Substitutions in a minibinder against a krill reelin domain-containing protein

The target is a reelin domain-containing protein from Meganyctiphanes norvegica.

Target sequence: MWIPVSVLSWALVVGMASAHSTGAPAIACSDMTPLHGVDPQPPPSPYSLTYSEIGTGYNVVLEAAGGDSFKGFFIQAREPGTSNLIGAFNFDSSDIQYVDCSGGTNNAVTHTSSSEKTKIEVTWEPSIGFTGEAVFTASVVRAKTEFWVRQESDVIIIQS

Starting binder sequence: MTEEAKEYFKFAAALLSAIAEDGVSPRRLLNGNPTEEELAEIREEITDELWPLFLEFLREERQ

Backbone model:
Amino acid sequence: MWIPVSVLSWALVVGMASAHSTGAPAIACSDMTPLHGVDPQPPPSPYSLTYSEIGTGYNVVLEAAGGDSFKGFFIQAREPGTSNLIGAFNFDSSDIQYVDCSGGTNNAVTHTSSSEKTKIEVTWEPSIGFTGEAVFTASVVRAKTEFWVRQESDVIIIQS
Amino acid sequence: MTEEAKEYFKFAAALLSAIAEDGVSPRRLLNGNPTEEELAEIREEITDELWPLFLEFLREERQ
């Protein structure tokens, strides 16, 4: 009955017939957006994504400059240059909710509403036993035609 | 669908909920349970290629 359409332009390169079972790698590696005729904005993002050490983890801040704001965000932590998600987030705000990605738990965070925001602050702990490089990524939506995908923080070196 | 595709559609749900004019709940989308009004608004924004895959995502998240 329903044959899934090939996913993404580079999923078309991979194959059409089983797009929803084989489209995942192309989708995950792509900066393609789900929107008609709208591409993400080119770097650099106008938003700050920074971190500082706190206890065994990190305080992570996504922040707009004065006079600016954003409606939405999607924040993860991963090994640089890979799709491997690491660690878990925590927060104390009604503006933030957990997302479970890639079979993990609490390893991404997003907004609870599209109301205007200027600062999102979370904490993050690396996975137990993880040693290596980590980077925070944020996708940030100012408006329908103004969004940035997977902007990166500075790289963190994690020793277990 | 694979875990990588689910991750993409969780990002897509976040993006779509942030741009929707009528306030689409990201929680309802992520749980696979948008209202009919929310779904109609998303239909207007999402590409034809991704729509059936997005519906599959919603169905799987309702599990």

All structures and binding effects described here are computed predictions, and none has been measured in an experiment.

The first design puts serine in place of Ala12, a residue in the binder's first helix that rests against target Pro34. Predicted binding is reduced, and the starting sequence remains the current lead. The binder shifts, Ser12 meets target Leu35 instead, and binder Leu15 loses both of these target residues. A hydroxyl probably suits this nonpolar patch poorly.

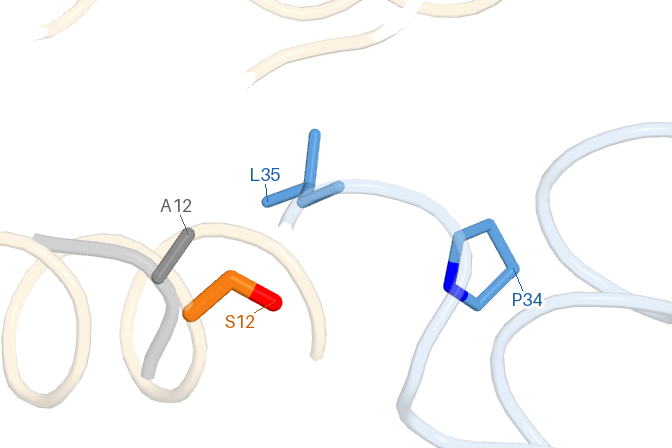
Serine (orange) in place of Ala12 (gray), with target Pro34 and Leu35 (blue). Each close-up shows one of several predicted models, with close polar atoms joined by dashes; only those that persist from model to model count as bonds in the text.

Next, histidine replaces Met1, at the binder's tip, which has no lasting target contact. The design scores below the current lead. His1 only grazes target Val14, the binder moves, and its Thr47 leaves target His36. These contacts offer no clear explanation.

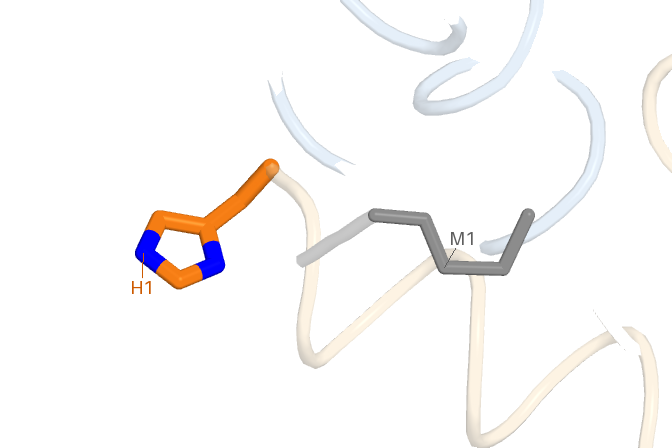
Histidine in place of Met1, with the old binder overlaid on the new pose and no target residue close enough to draw.

Alanine in place of Ser17, a first-helix residue hydrogen-bonded to target His111, comes with isoleucine in place of Leu58, off the interface in the fourth helix. The pair is computed to be unfavorable. Ala17 merely brushes target His111 and Ser114 in a shifted pose, while Ile58 stays clear. Losing the hydroxyl's bond is a plausible cause, though neither substitution is tested alone.

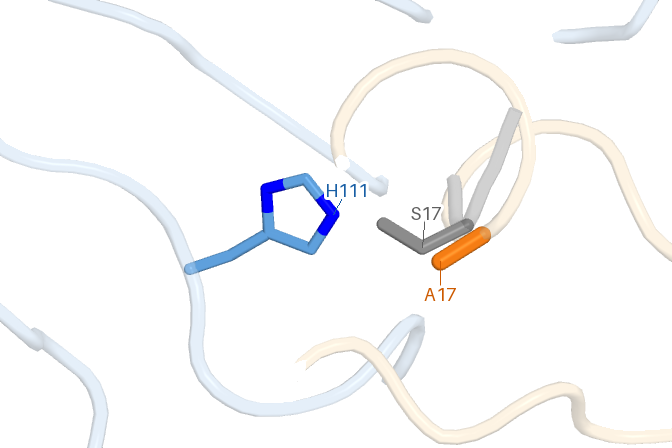
Alanine in place of Ser17, beside target His111.

Glutamine now replaces Glu4, which lies against target Ala24, and alanine replaces third-helix Glu45, which forms a salt bridge with target Lys144 and a backbone hydrogen bond with His36. Predicted affinity decreases. The binder shifts and Gln4 has no steady partner. Ala45 keeps the backbone bond but cannot pair with a charge. Either loss could matter.

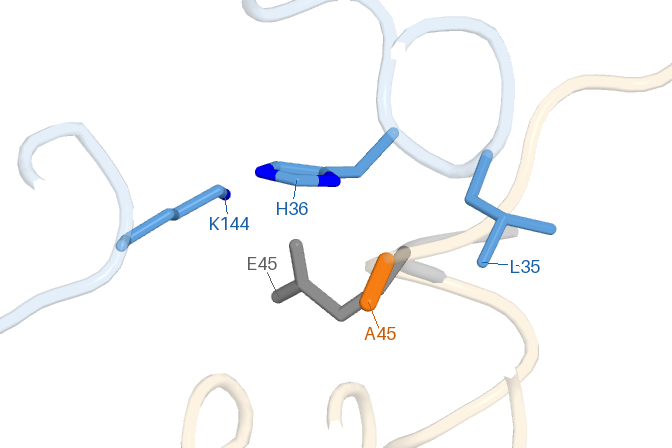
Alanine in place of Glu45, with target Leu35, His36 and Lys144.

Another design has isoleucine in place of Ala12, next to target Pro34, and aspartate in place of Glu44, which skims target His36. Predicted binding is essentially unchanged, and neither is kept. Both new residues retain the old contacts. Set beside the serine result, this suggests that position 12 accepts extra nonpolar bulk more readily than polarity.

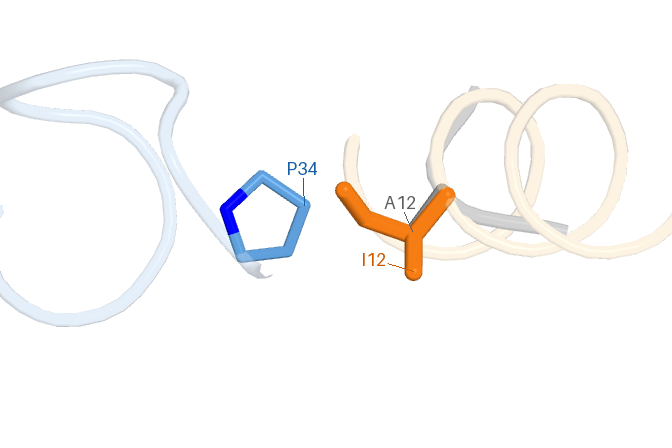
Isoleucine in place of Ala12, beside target Pro34.

Alanine replaces first-helix Ile19, which nestles against target Leu35 and Lys144, while valine replaces Ile46, a loop residue lightly touching target Pro34 and His36. Together they are expected to hurt. Ala19 retains only Lys144, Val46 loses contact, and binder Leu15 parts from target Pro34, Leu35 and Phe147. A methyl group at position 19 may be too small to support this hydrophobic cluster.

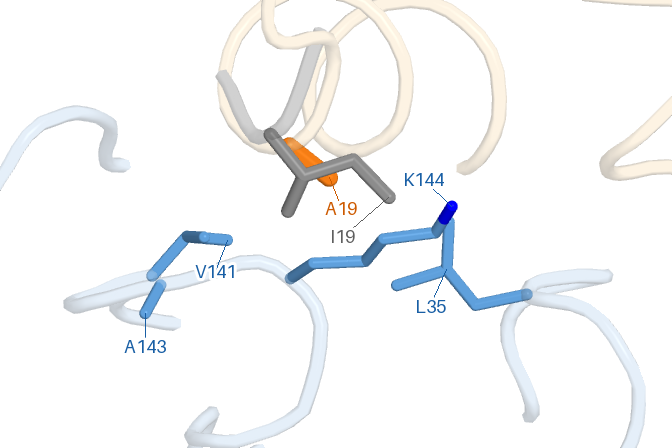
Alanine in place of Ile19, with target Leu35, Val141, Ala143 and Lys144.

Binder Thr2, just before the first helix, leans on target Ala24. With glutamate in its place, the design scores below the current lead. Glu2 makes only glancing contact with target His20 and Ala24, and binder Ala12 and Thr47 lose their hold on target Pro34. A long, charged side chain seems a poorer fit here than compact threonine.

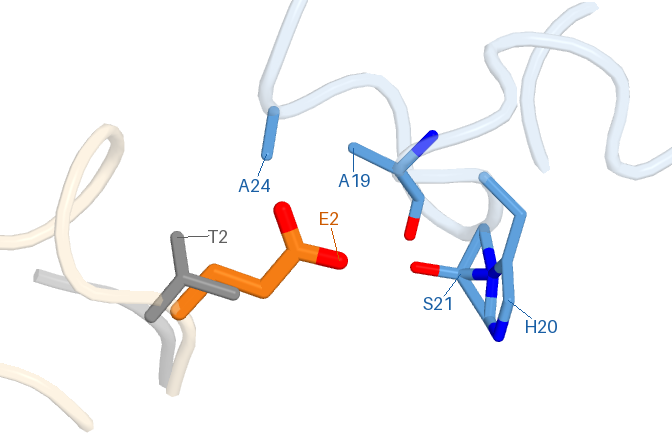
Glutamate in place of Thr2, with target Ala19, His20, Ser21 and Ala24.

Proline takes the place of Glu3, which hydrogen-bonds to the backbone of target Gly103, and valine again replaces Ile46, near target Pro34 and His36. Predicted binding is reduced. Val46 now reaches target Leu35, but Pro3 has no steady contact, and binder Glu7 loses its links to target Gln76 and Arg78. Proline's rigid ring may alter how the first helix begins.

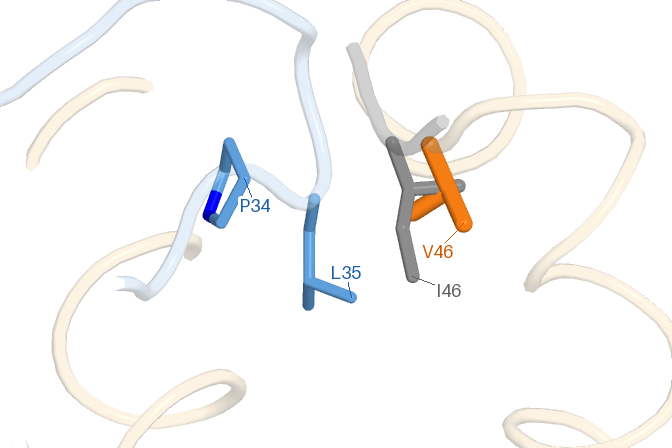
Valine in place of Ile46, with target Pro34 and Leu35.

Methionine is tried in place of Thr2, the neighbor of target Ala24. The substitution is computed to be unfavorable. Met2 keeps that contact, and binder Tyr8 even gains packing against target Met32, so the contacts do not account for the result.

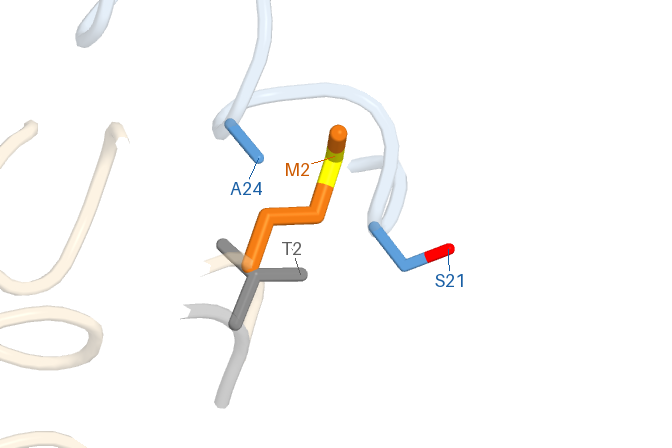
Methionine in place of Thr2, with target Ser21 and Ala24.

Phenylalanine then replaces Ser17, the hydrogen-bond partner of target His111. Predicted affinity decreases sharply, leaving the starting sequence as the current lead. The complex cannot be modelled reliably, so the new contacts are unknown. Like alanine, phenylalanine lacks the hydroxyl, and its ring may also be too large for the space.

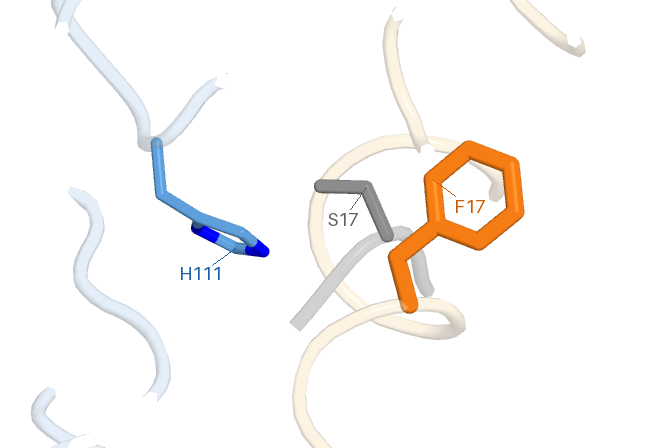
Phenylalanine in place of Ser17, with target His111.

In the middle of the first helix, methionine replaces Phe11, whose ring sits against target Phe74, Ser139 and Val149. Predicted binding is improved, and this design becomes the current lead. Met11 touches target Met32, Phe74 and Arg150. As the binder resettles, its Ala12 and Leu15 move from target Pro34 onto Met32. A flexible hydrophobic chain may let the helix seat itself better than a rigid ring does.

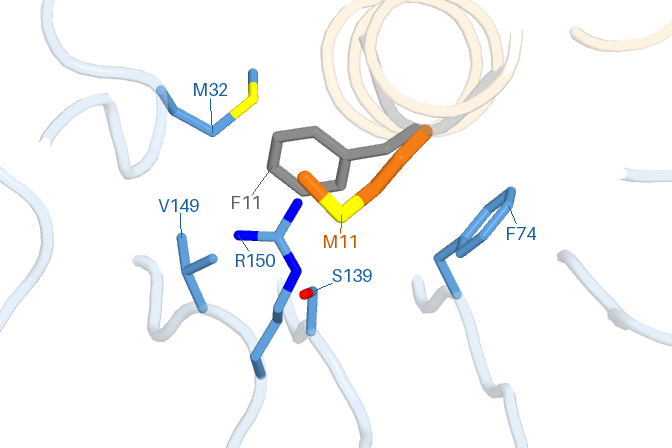
Methionine in place of Phe11, with target Met32, Phe74, Ser139, Val149 and Arg150.

Histidine replaces Glu3, now only grazing target Ser102 and Gly103, and tyrosine replaces second-helix Arg27, which hydrogen-bonds to target Gln97 and the Tyr98 backbone. This design scores far below the current lead. His3 bonds to Ser102, but Tyr27 scarcely reaches Gln97, and binder Met11 and Ala12 lose some packing. The bulky rings may disturb the fit, though their effects cannot be separated.

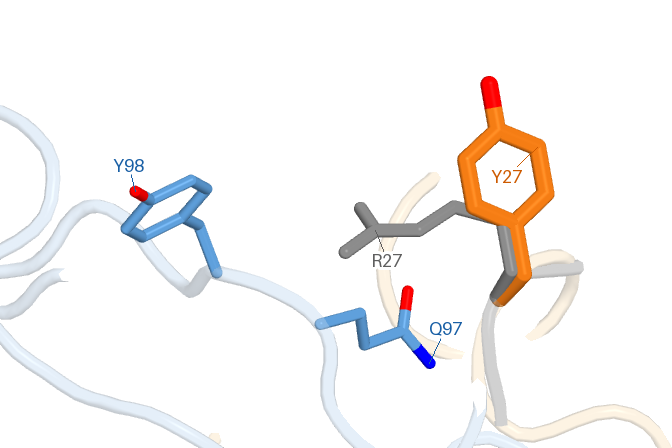
Tyrosine in place of Arg27, with target Gln97 and Tyr98.

First-helix Glu7 hydrogen-bonds to target Gln76, pairs with Arg78 and touches Cys101. Aspartate takes its place, while lysine replaces Arg27, the partner of target Gln97 and Tyr98. Predicted affinity increases, and both substitutions join the current lead. Asp7 gives up the salt bridge, lies against target Cys101 and Ser102, and bonds to the latter's side chain and backbone. Lys27 only brushes Gln97. The shorter acid plausibly matches this target loop better, although lysine may contribute.

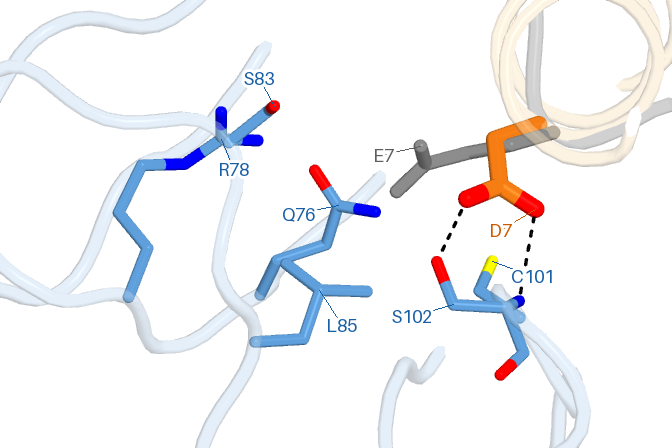
Aspartate in place of Glu7, with target Gln76, Arg78, Cys101 and Ser102 among the residues drawn.

Serine in place of Thr2, now in faint contact with target Ala24, is combined with glutamate in place of Asp7, which holds target Cys101 and Ser102. The combination is expected to hurt and is dropped. Ser2 has no steady partner. Glu7 forms salt bridges with target Arg78 and Arg150 but loses the Ser102 backbone bond. Added charge pairs need not pay off, perhaps because the charges must shed water to meet.

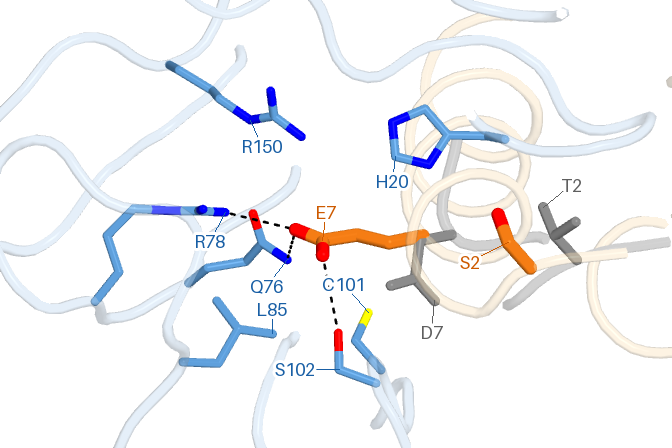
Glutamate in place of Asp7 and serine in place of Thr2, with target residues including His20, Arg78, Ser102 and Arg150.

Glutamate replaces first-helix Ala5, which has no regular target contact, and alanine replaces fourth-helix Leu50, which presses on target Pro34 and Leu35. The design scores above the current lead and succeeds it. Glu5 takes over target Ala24 from binder Glu4, and Ala50 keeps only Leu35. Binder Met11 gains target Ser139 and Val149, while binder Leu16 gains target His36. Less bulk at position 50 may let the first helix settle closer, but the credit belongs to the pair.

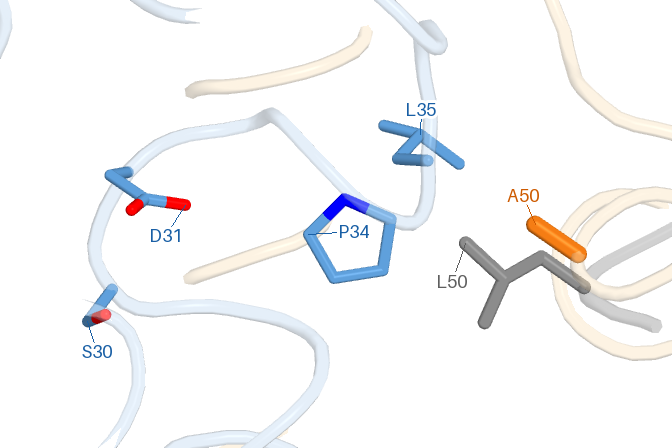
Alanine in place of Leu50, with target Ser30, Asp31, Pro34 and Leu35.

Asparagine replaces Met11, now surrounded by target Met32, Phe74, Ser139, Val149 and Arg150, and alanine replaces Glu45, the partner of target His36 and Lys144. Predicted binding is greatly reduced. Asn11 bonds to target Asp31 but retains only Phe74 of its former neighbors, and Ala45 loses the salt bridge. A short polar group in a largely hydrophobic pocket probably compounds the missing charge pair.

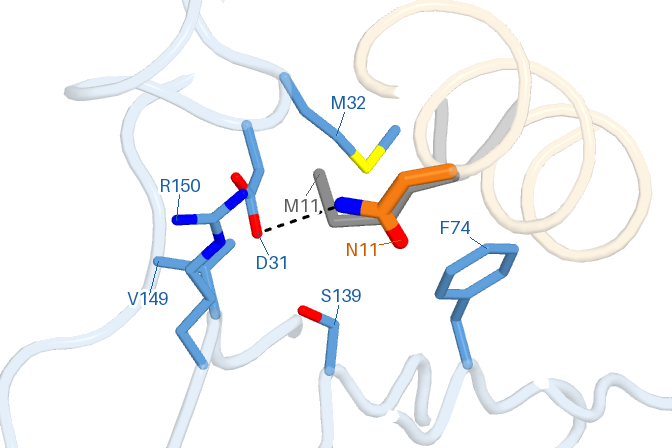
Asparagine in place of Met11, with target Asp31, Met32, Phe74, Ser139, Val149 and Arg150.

Glutamate in place of Asp7, beside target Cys101 and Ser102, is next paired with serine in place of Thr47, a loop residue bonded to the backbone of target Pro34 and Leu35. This is computed to be strongly unfavorable. The binder shifts, Glu7 trades the Ser102 backbone bond for target Gln76 and Arg78, and Ser47 merely skims target Trp2. Serine retains a hydroxyl, so threonine's branching may be what helps position the loop.

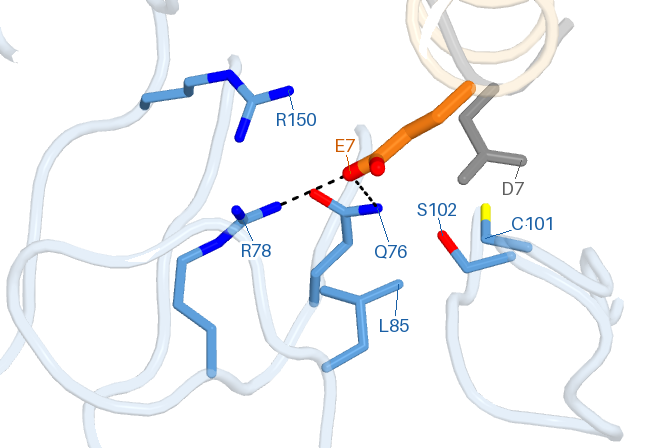
Glutamate in place of Asp7, with target Gln76, Arg78, Leu85, Cys101, Ser102 and Arg150.

Asparagine replaces Glu5, which touches target Ala24, and valine replaces Ile19, now against target His36, Val141 and Lys144. The design scores about level with the current lead, which is retained. Asn5 loses its contact, while Val19 keeps Val141 and Lys144. Valine apparently preserves enough hydrophobic bulk, and the contact at position 5 may matter little.

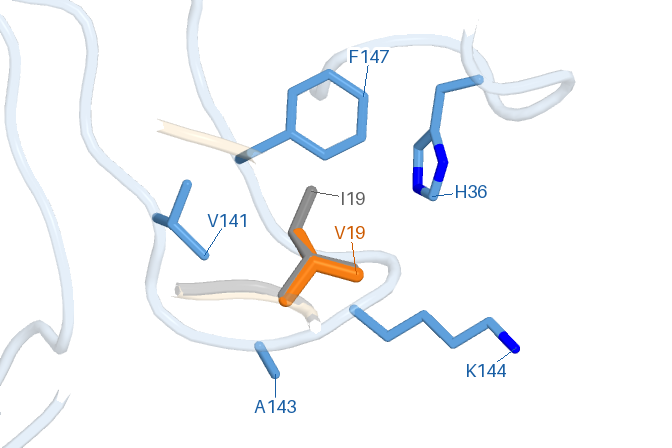
Valine in place of Ile19, with target His36, Val141, Ala143, Lys144 and Phe147.

Threonine replaces Glu3, at the fringe of target Ser102 and Gly103, and histidine replaces second-helix Pro26, which rests on target His111 and Thr112. Predicted affinity decreases steeply. Thr3 meets Ser102 and His26 bonds to the backbone of target Thr112 and Ser113, yet binder Met11 loses target Ser139 and Val149, and binder Tyr8 loses target Leu35. Gains at the rim may come at the expense of central packing.

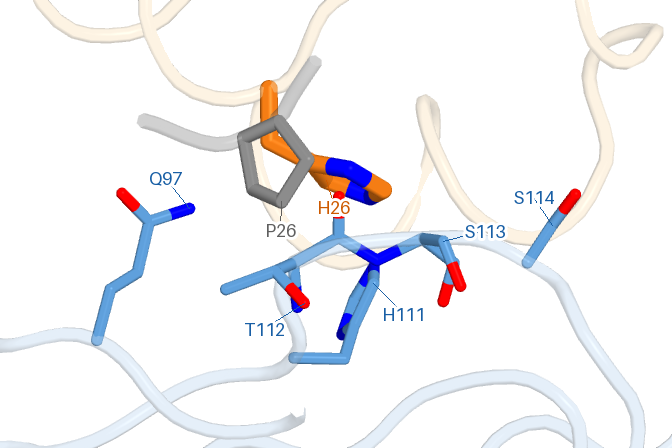
Histidine in place of Pro26, with target Gln97, His111, Thr112, Ser113 and Ser114.

The best design overall carries glutamate in place of Ala5, aspartate in place of Glu7, methionine in place of Phe11, lysine in place of Arg27 and alanine in place of Leu50. It scores far above the starting binder, and its interface is predicted with confidence.

Final binder sequence: MTEEEKDYFKMAAALLSAIAEDGVSPKRLLNGNPTEEELAEIREEITDEAWPLFLEFLREERQ

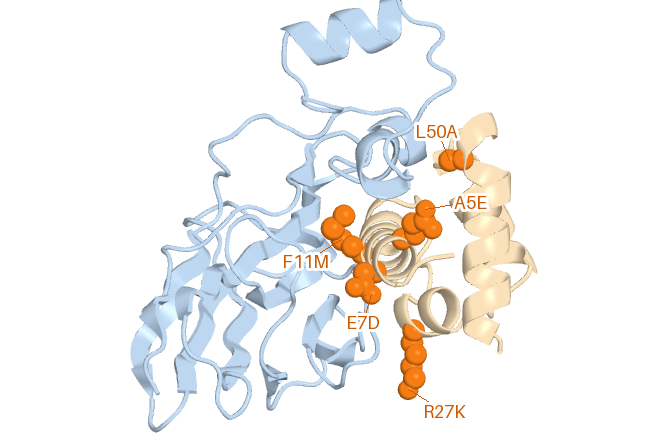
The final complex, with the target pale blue, the binder pale orange and the substituted side chains as orange spheres.

Against this target, the predictions favor a binder whose first helix lays a hydrophobic face across target Met32, Leu35, Phe74 and Val141. At its center they prefer flexible, nonpolar methionine at binder position 11, the only gain traced to a single substitution. Binder Tyr8, Leu15 and Leu16 extend that face, along with a nonpolar residue at 12 and isoleucine or valine at 19.

Around this core, the favored designs have a short acid at binder position 7 for target Ser102, serine at 17 for target His111, glutamate at 45 for target Lys144, and threonine at 47 for the target backbone at Pro34 and Leu35. They retain binder Thr2, Glu3 and Pro26, and accommodate lysine at 27 and a small residue at 50. Most of these preferences come from paired substitutions and are correspondingly less certain.

The predictions argue against polar side chains at binder positions 11 and 12, an aromatic ring at 17, long side chains at 2, and new hydrogen bonds at the rim that come with looser packing in the center.